Side-Chain Substitutions in a Nanobody Against a Post-SET Domain-Containing Protein

The surface covered by the nanobody comprised one face of a helix, parts of the neighboring strands and a short loop, with hydrophobic and polar side chains close together. It belonged to the target, a Post-SET domain-containing protein from Actinomycetota, of which the sequence below may be a single domain. All structures and binding outcomes here were computed, and none was measured in an assay.

Target sequence: MNAELVRIATTEAIFRNVNERIAESAQRFDADEAEFVCECGDRSCTHRLETPLDDYERVRAKPTRFLLAPGHEDGAIEKVVEQRGRFQVVEKFERTVVATVRSLNPRKPKPA

Starting nanobody: EVQLVESGGGLVQAGGSLRLSCVASGITLENNFNAWYRQPPGNERDWVATIYKTIKEYADSVKGRFTVSRDNAKNTLYLQMNSLEPEDTATYYCWDALNNIWGQGTLVTVSS

Residues were numbered sequentially along each chain, without an antibody numbering scheme. Each candidate was made by substituting residues in the best design so far, initially the starting nanobody, and was compared with that design.

1. Swapping in Y52F/W95T was predicted to leave the nanobody a far weaker binder of the target. Tyr52 in CDR2 had packed against target Ile14, and Trp95 in CDR3 against target Thr46. The candidate had no reliable binding pose, so its contacts could not be read. Loss of the tyrosine hydroxyl, the large indole ring or both might have been responsible, and neither substitution was kept.

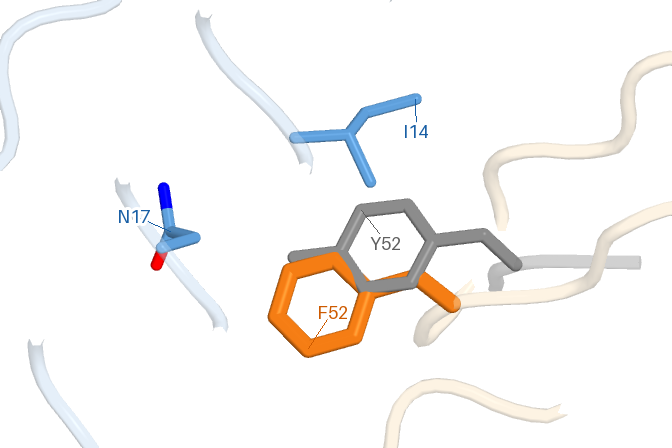
Y52F is shown near target Ile14 and Asn17, with the old side chain gray, the new one orange and the target residues blue. Throughout, dashed lines are the polar contacts of just the one model drawn; only those that persist from model to model count as bonds in the text.

2. N32K was a predicted regression from the best design so far. Asn32 in CDR1 had formed a hydrogen bond with target Arg21, whereas the lysine variant could not be placed with confidence. A likely explanation was that lysine removed a hydrogen-bond acceptor and brought a positive charge toward the positive arginine. Asn32 stayed.

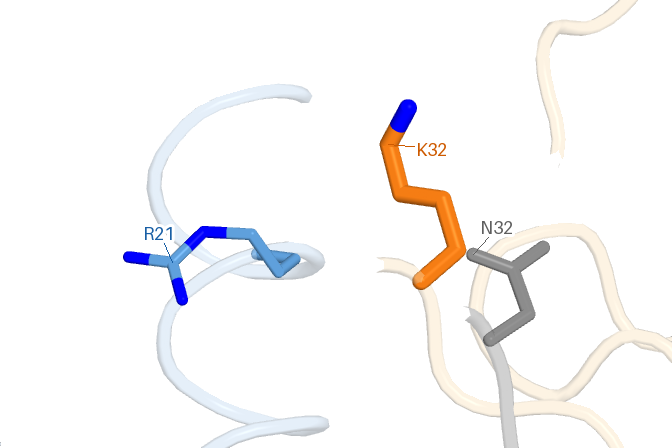
N32K is shown with target Arg21.

3. The binder bearing F33N/A97K was predicted to stick to the target far worse than the best design so far. Phe33 in CDR1 had rested on target Ile14, Phe15 and Val18, a hydrophobic patch on the helix, while the backbone of Ala97 in CDR3 had hydrogen-bonded to target Arg48. No dependable pose emerged. A small polar asparagine seemed a poor cover for that patch, but its effect could not be separated from that of the lysine. The pair was discarded.

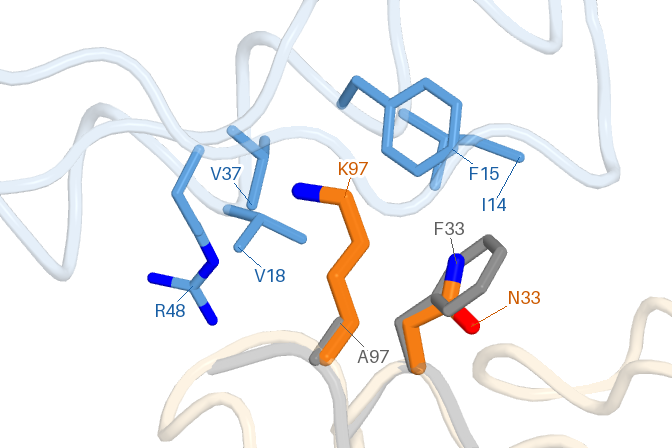
A97K and F33N, with the variant laid onto the earlier pose, are shown by target Ile14, Phe15, Val18, Val37 and Arg48.

4. Introducing Y52E/W95Q/N100W gave a far weaker binder in the prediction. The original nanobody residues had packed against target Ile14, Thr46 and Arg48, respectively, and the candidate's position on the target was uncertain. Two aromatic rings had given way to flexible polar side chains, and CDR3 had acquired a bulky ring at position 100. Any of these changes could have disturbed the fit, and none was retained.

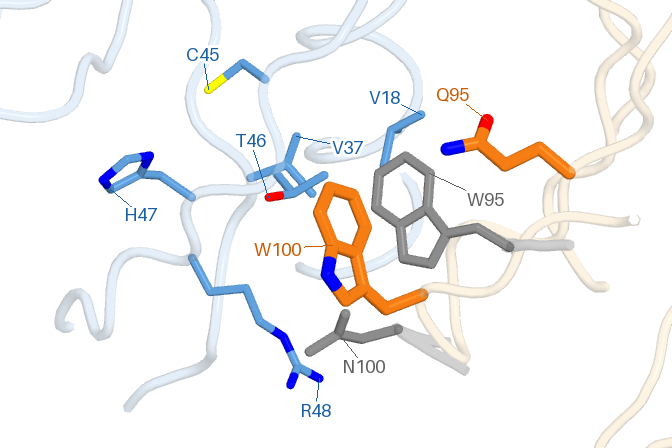
N100W and W95Q are shown near target residues including Val37, Thr46 and Arg48.

5. L98W marked a step back in predicted binding. Leu98 in CDR3 had packed against target Arg21, whose side chain offers a nonpolar stretch beneath its charged tip. With tryptophan there was no trustworthy pose. Since both residues are hydrophobic, the size or shape of the rigid indole was the more plausible difficulty, and leucine remained.

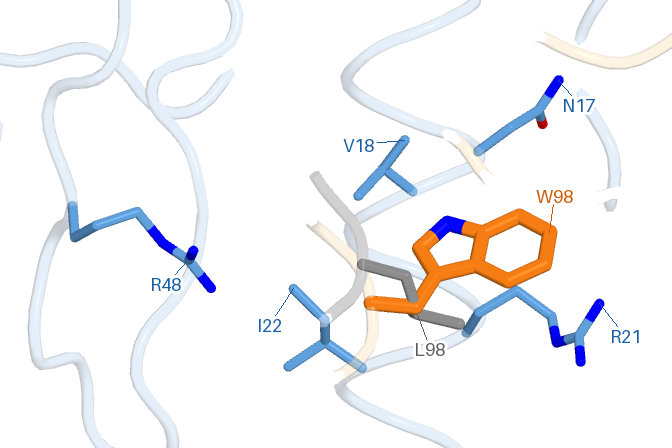
L98W is shown with target Asn17, Val18, Arg21, Ile22 and Arg48.

6. The candidate carrying F33P/E57Q/A97L was expected to bind about as well as the best design so far. Pro33 still packed on target Ile14 and Val18 but lost Phe15. Leu97 reached target Phe15 and Val18 while keeping the backbone hydrogen bond to Arg48. In CDR2, where Glu57 had only grazed target Arg43, Gln57 packed against it and hydrogen-bonded to target Thr11. Framework Trp102, however, lost its packing on target Thr46. Gains and losses apparently balanced, and the starting design was retained.

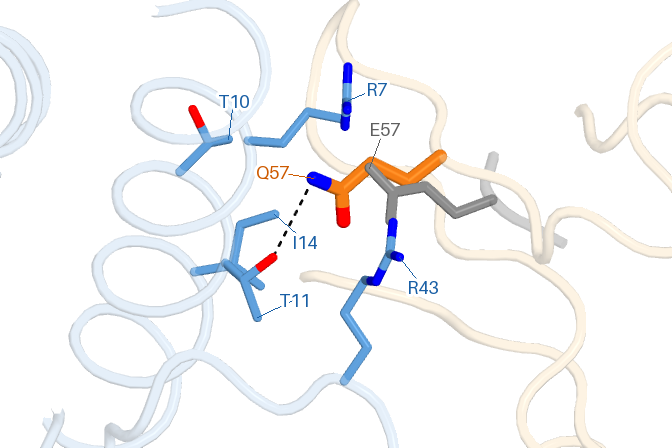
E57Q is shown with target Arg7, Thr10, Thr11, Ile14 and Arg43.

7. Swapping in N32D/K53E/N99F made the nanobody a stronger predicted binder. The hydrogen bond from Asn32 to target Arg21 became a salt bridge with Asp32, consistent with the poor showing of lysine at this position. Positions 53 in CDR2 and 99 in CDR3 had no steady target contact before or after. The salt bridge was the visible gain, although the other substitutions might have contributed indirectly. All three were carried forward.

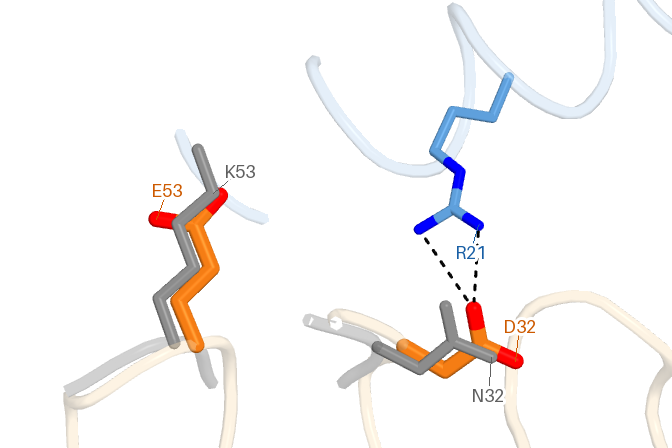
N32D and K53E are shown with target Arg21.

8. N100I was a large predicted regression from the new best design. Asn100 had both packed against and hydrogen-bonded to target Arg48, and the isoleucine variant lacked a reliable pose. Isoleucine could not supply that side-chain hydrogen bond, but its branched bulk might also have crowded the site or restricted the CDR3 backbone. The result did not distinguish these explanations, and Asn100 was kept.

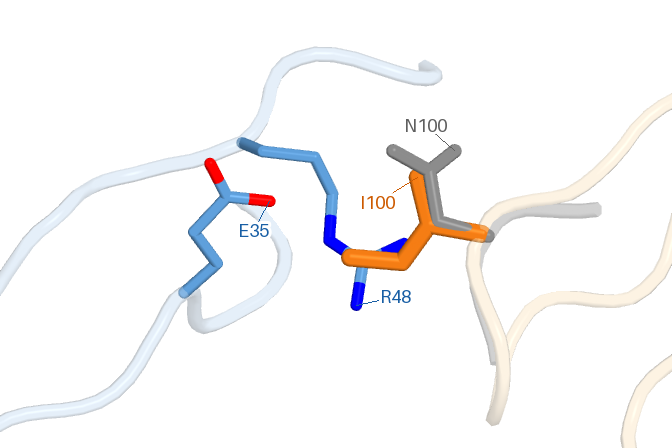
N100I, with the variant laid onto the earlier pose, is shown by target Glu35 and Arg48.

9. The binder bearing N31Y was modelled to hold the target about as well as the best design so far. Asn31 in CDR1 had hydrogen-bonded to target Arg21 through its backbone, and Tyr31 did the same. A main-chain interaction can survive a very different side chain, which probably explained the tolerance. The substitution was not adopted.

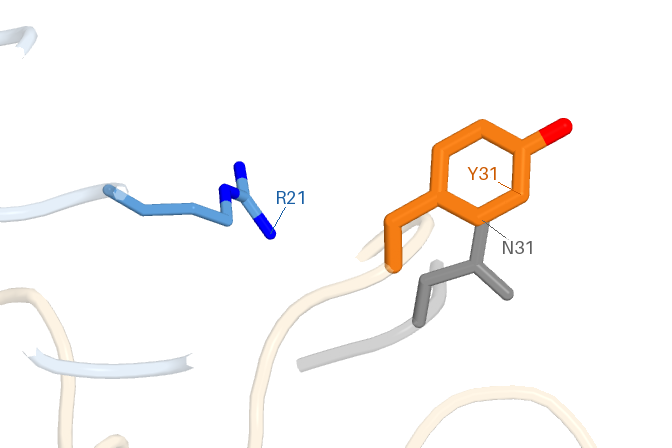
N31Y is shown with target Arg21.

10. Introducing W95Q/L98I/N100G left a far weaker binder by prediction. Trp95 had packed on target Thr46, Leu98 on target Arg21 and Ile22, and Asn100 had packed on and hydrogen-bonded to target Arg48. With all of these CDR3 positions altered, no convincing pose remained, and the candidate was dropped. Like candidates 1 and 4, it lacked Trp95, which suggested a role for that ring without isolating it.

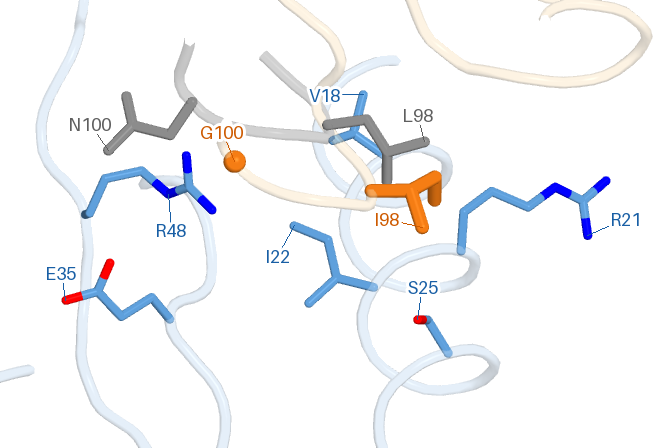
L98I and N100G are shown near target residues including Arg21, Ile22 and Arg48.

11. D32N/F33P/N100R fell far below the best design so far in predicted binding. The substitutions removed the charge that had paired with target Arg21, the ring that had covered target Ile14, Phe15 and Val18, and the amide beside target Arg48. The pose was unresolved. Repulsion between nanobody Arg100 and target Arg48 was conceivable, as was a cost from Pro33 without the Leu97 that had accompanied it in candidate 6. None of the three was kept.

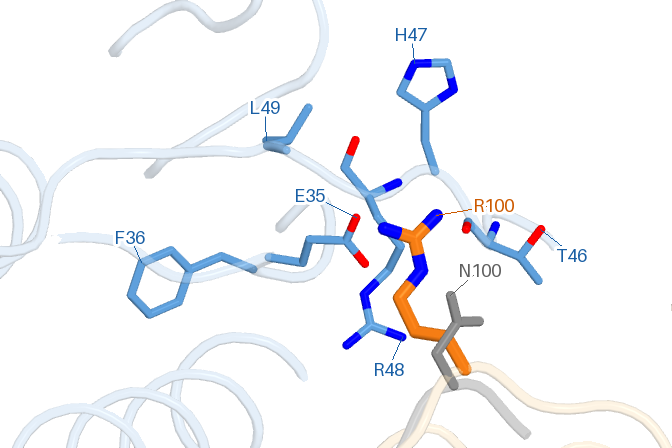
N100R, with the variant laid onto the earlier pose, is shown near target residues including Glu35, Thr46 and Arg48.

12. The binder bearing A97K alone was predicted to stick better than the best design so far. Lys97 preserved the backbone hydrogen bond to target Arg48, packed on target Phe15 and Val37, and hydrogen-bonded to the backbone of target Cys45. Lysine seemed suited to the site because it combines a long nonpolar stem with a polar tip. Nearby, nanobody Tyr52 gained a hydrogen bond to target Asn17, and Leu98 gained packing on target Val18 and a backbone hydrogen bond to Arg48. The Asp32 salt bridge was lost, as was the packing of Phe33 on target Val18 and of framework Tyr37 on target Thr46. Lys97 was carried forward. Its benefit cast suspicion on F33N in candidate 3, although the backgrounds differed.

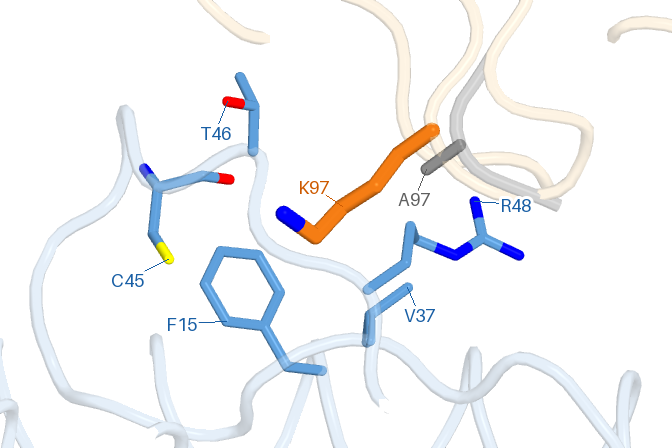
A97K is shown with target Phe15, Val37, Cys45, Thr46 and Arg48.

13. Swapping in D32W/I55M/K97Y was predicted to weaken binding greatly. Asp32 had by then only brushed target Arg21, and Ile55 in CDR2 had barely met target Thr10 and Ile14, whereas Lys97 had been closely engaged with target Phe15, Val37, Cys45 and Arg48. The candidate had no dependable pose and was discarded. A rigid tyrosine might have been unable to follow the lysine's path, though the other substitutions could also have interfered.

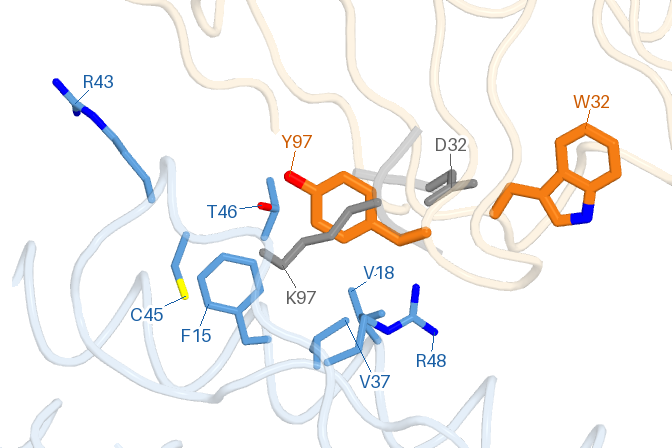
K97Y and D32W are shown near target residues including Phe15, Val37, Cys45 and Arg48.

14. F33Y was a predicted improvement on the best design so far. Tyr33 packed on target Ile14 and Phe15, as phenylalanine had, and added a hydrogen bond to the backbone of target Arg43. The hydroxyl apparently found a partner in the target loop while the ring stayed on the helix. Tyr33 was carried forward.

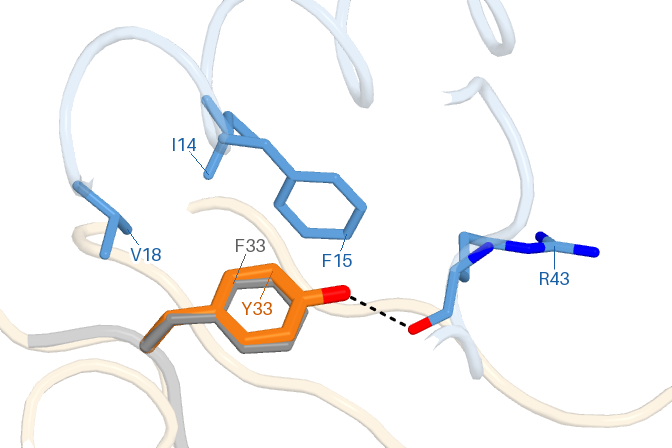
F33Y is shown with target Ile14, Phe15, Val18 and Arg43.

15. The candidate bearing N31D/N34L was expected to bind better than the best design so far. Asp31 retained the backbone hydrogen bond to target Arg21, and position 34, also in CDR1, made no steady target contact as either residue. The contacts therefore did not explain the gain. A negative charge near the arginine or a change in loop stability might have helped, and both substitutions were kept.

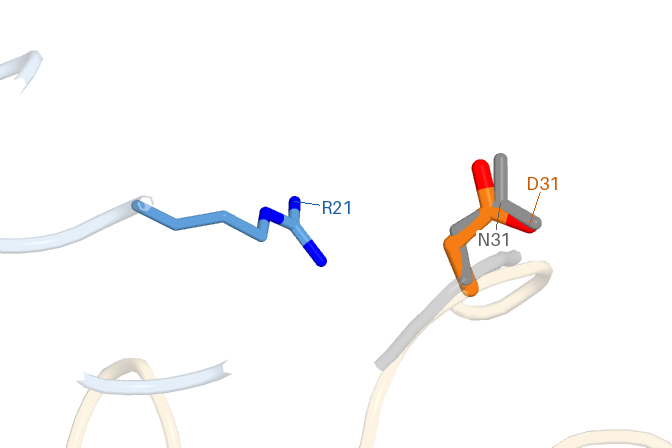
N31D is shown with target Arg21.

16. Introducing Y52F alone made the nanobody a far weaker predicted binder. Tyr52 had packed on target Ile14 and hydrogen-bonded to target Asn17. Phe52 packed on target Ile14, Asn17 and Val18 but could not form that bond. Framework Trp47 also lost its packing on target Ser44, and Lys97 lost its backbone hydrogen bond to target Arg48. The hydroxyl thus seemed to help position the wider interface, a role that extra packing did not replace. Tyr52 stayed.

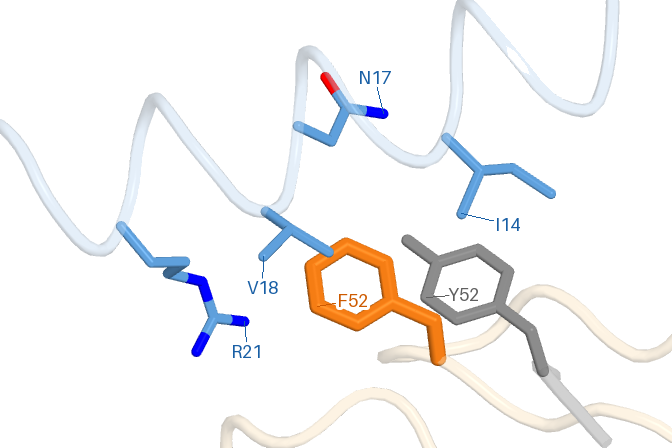
Y52F is shown with target Ile14, Asn17, Val18 and Arg21.

17. T50S/E57G/N100G improved on the best design so far in the prediction. Ser50 in CDR2 only grazed target Arg43, as threonine had. Gly57 gave up glutamate's packing on target Arg7 and Arg43 and its salt bridge to Arg43, while Gly100 barely met target Arg48, on which asparagine had packed. Nanobody Ile55 gained packing on target Ile14, and the Asp32 salt bridge to target Arg21, which had reappeared, was lost again. These contacts did not readily explain the gain, though smaller residues might have let the loops settle more easily. All three were carried forward. The tolerance of glycine suggested that Ile100 in candidate 8 had suffered more from its shape than from a missing hydrogen bond.

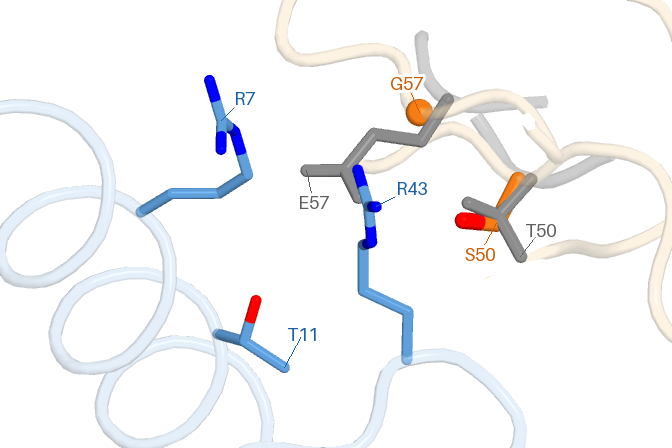
E57G and T50S are shown with target Arg7, Thr11 and Arg43.

18. The binder bearing Y52F/Y58N was predicted to stick worse than the best design so far. Phe52 packed on target Ile14 and Asn17, again without the hydrogen bond to Asn17. Position 58 in CDR2 made only glancing contact with target Arg43 before and after. Nanobody Asp31 exchanged its backbone hydrogen bond to target Arg21 for packing. Candidate 16 pointed to Y52F as the likely cause, and neither substitution was retained.

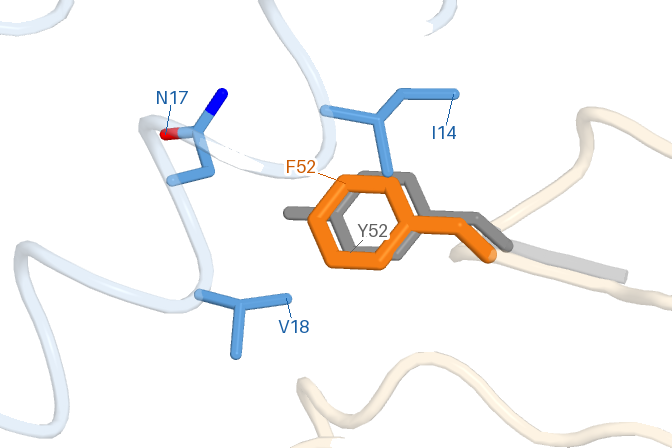
Y52F is shown with target Ile14, Asn17 and Val18.

The best design overall was candidate 17, which carried N31D/N32D/F33Y/N34L/T50S/K53E/E57G/A97K/N99F/N100G. It was predicted to bind far better than the starting nanobody, and its interface was modelled with confidence.

Final nanobody: EVQLVESGGGLVQAGGSLRLSCVASGITLEDDYLAWYRQPPGNERDWVASIYETIKGYADSVKGRFTVSRDNAKNTLYLQMNSLEPEDTATYYCWDKLFGIWGQGTLVTVSS

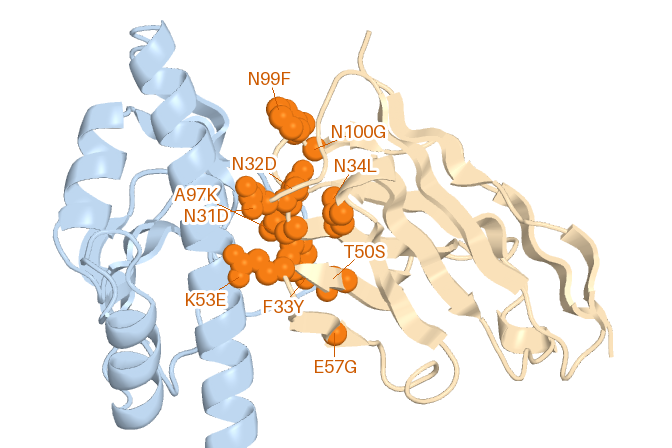
The whole final complex is shown with the target pale blue, the binder pale orange and the side chains that differ from the start as orange spheres.

The predictions favored a binder that covered the target's hydrophobic patch while hydrogen-bonding to its edges. Tyrosine suited both positions 33 and 52, packing on target Ile14 and bonding to the Arg43 backbone and to Asn17, respectively. Position 97 favored the long, flexible lysine, which lay against target Phe15 and Val37 and reached the Cys45 backbone. Leucine at 98 covered target Val18, Arg21 and Ile22, and the backbones of residues 97 and 98 engaged target Arg48. Nanobody Ile55 added packing on target Ile14, while Tyr37, Trp47 and Trp95 met the target loop from Arg43 to Thr46. Acidic residues at 31 and 32 were compatible with target Arg21, although the final contact there came from the backbone of residue 31, and glycine sufficed at 57 and 100.

The predictions argued against phenylalanine at 52, lysine at 32, tryptophan at 98 and isoleucine at 100. Replacing Trp95, or placing asparagine at 33, tyrosine at 97 or a large residue at 100, also accompanied much weaker predicted binding, but only in combination with other substitutions, so those warnings were less certain.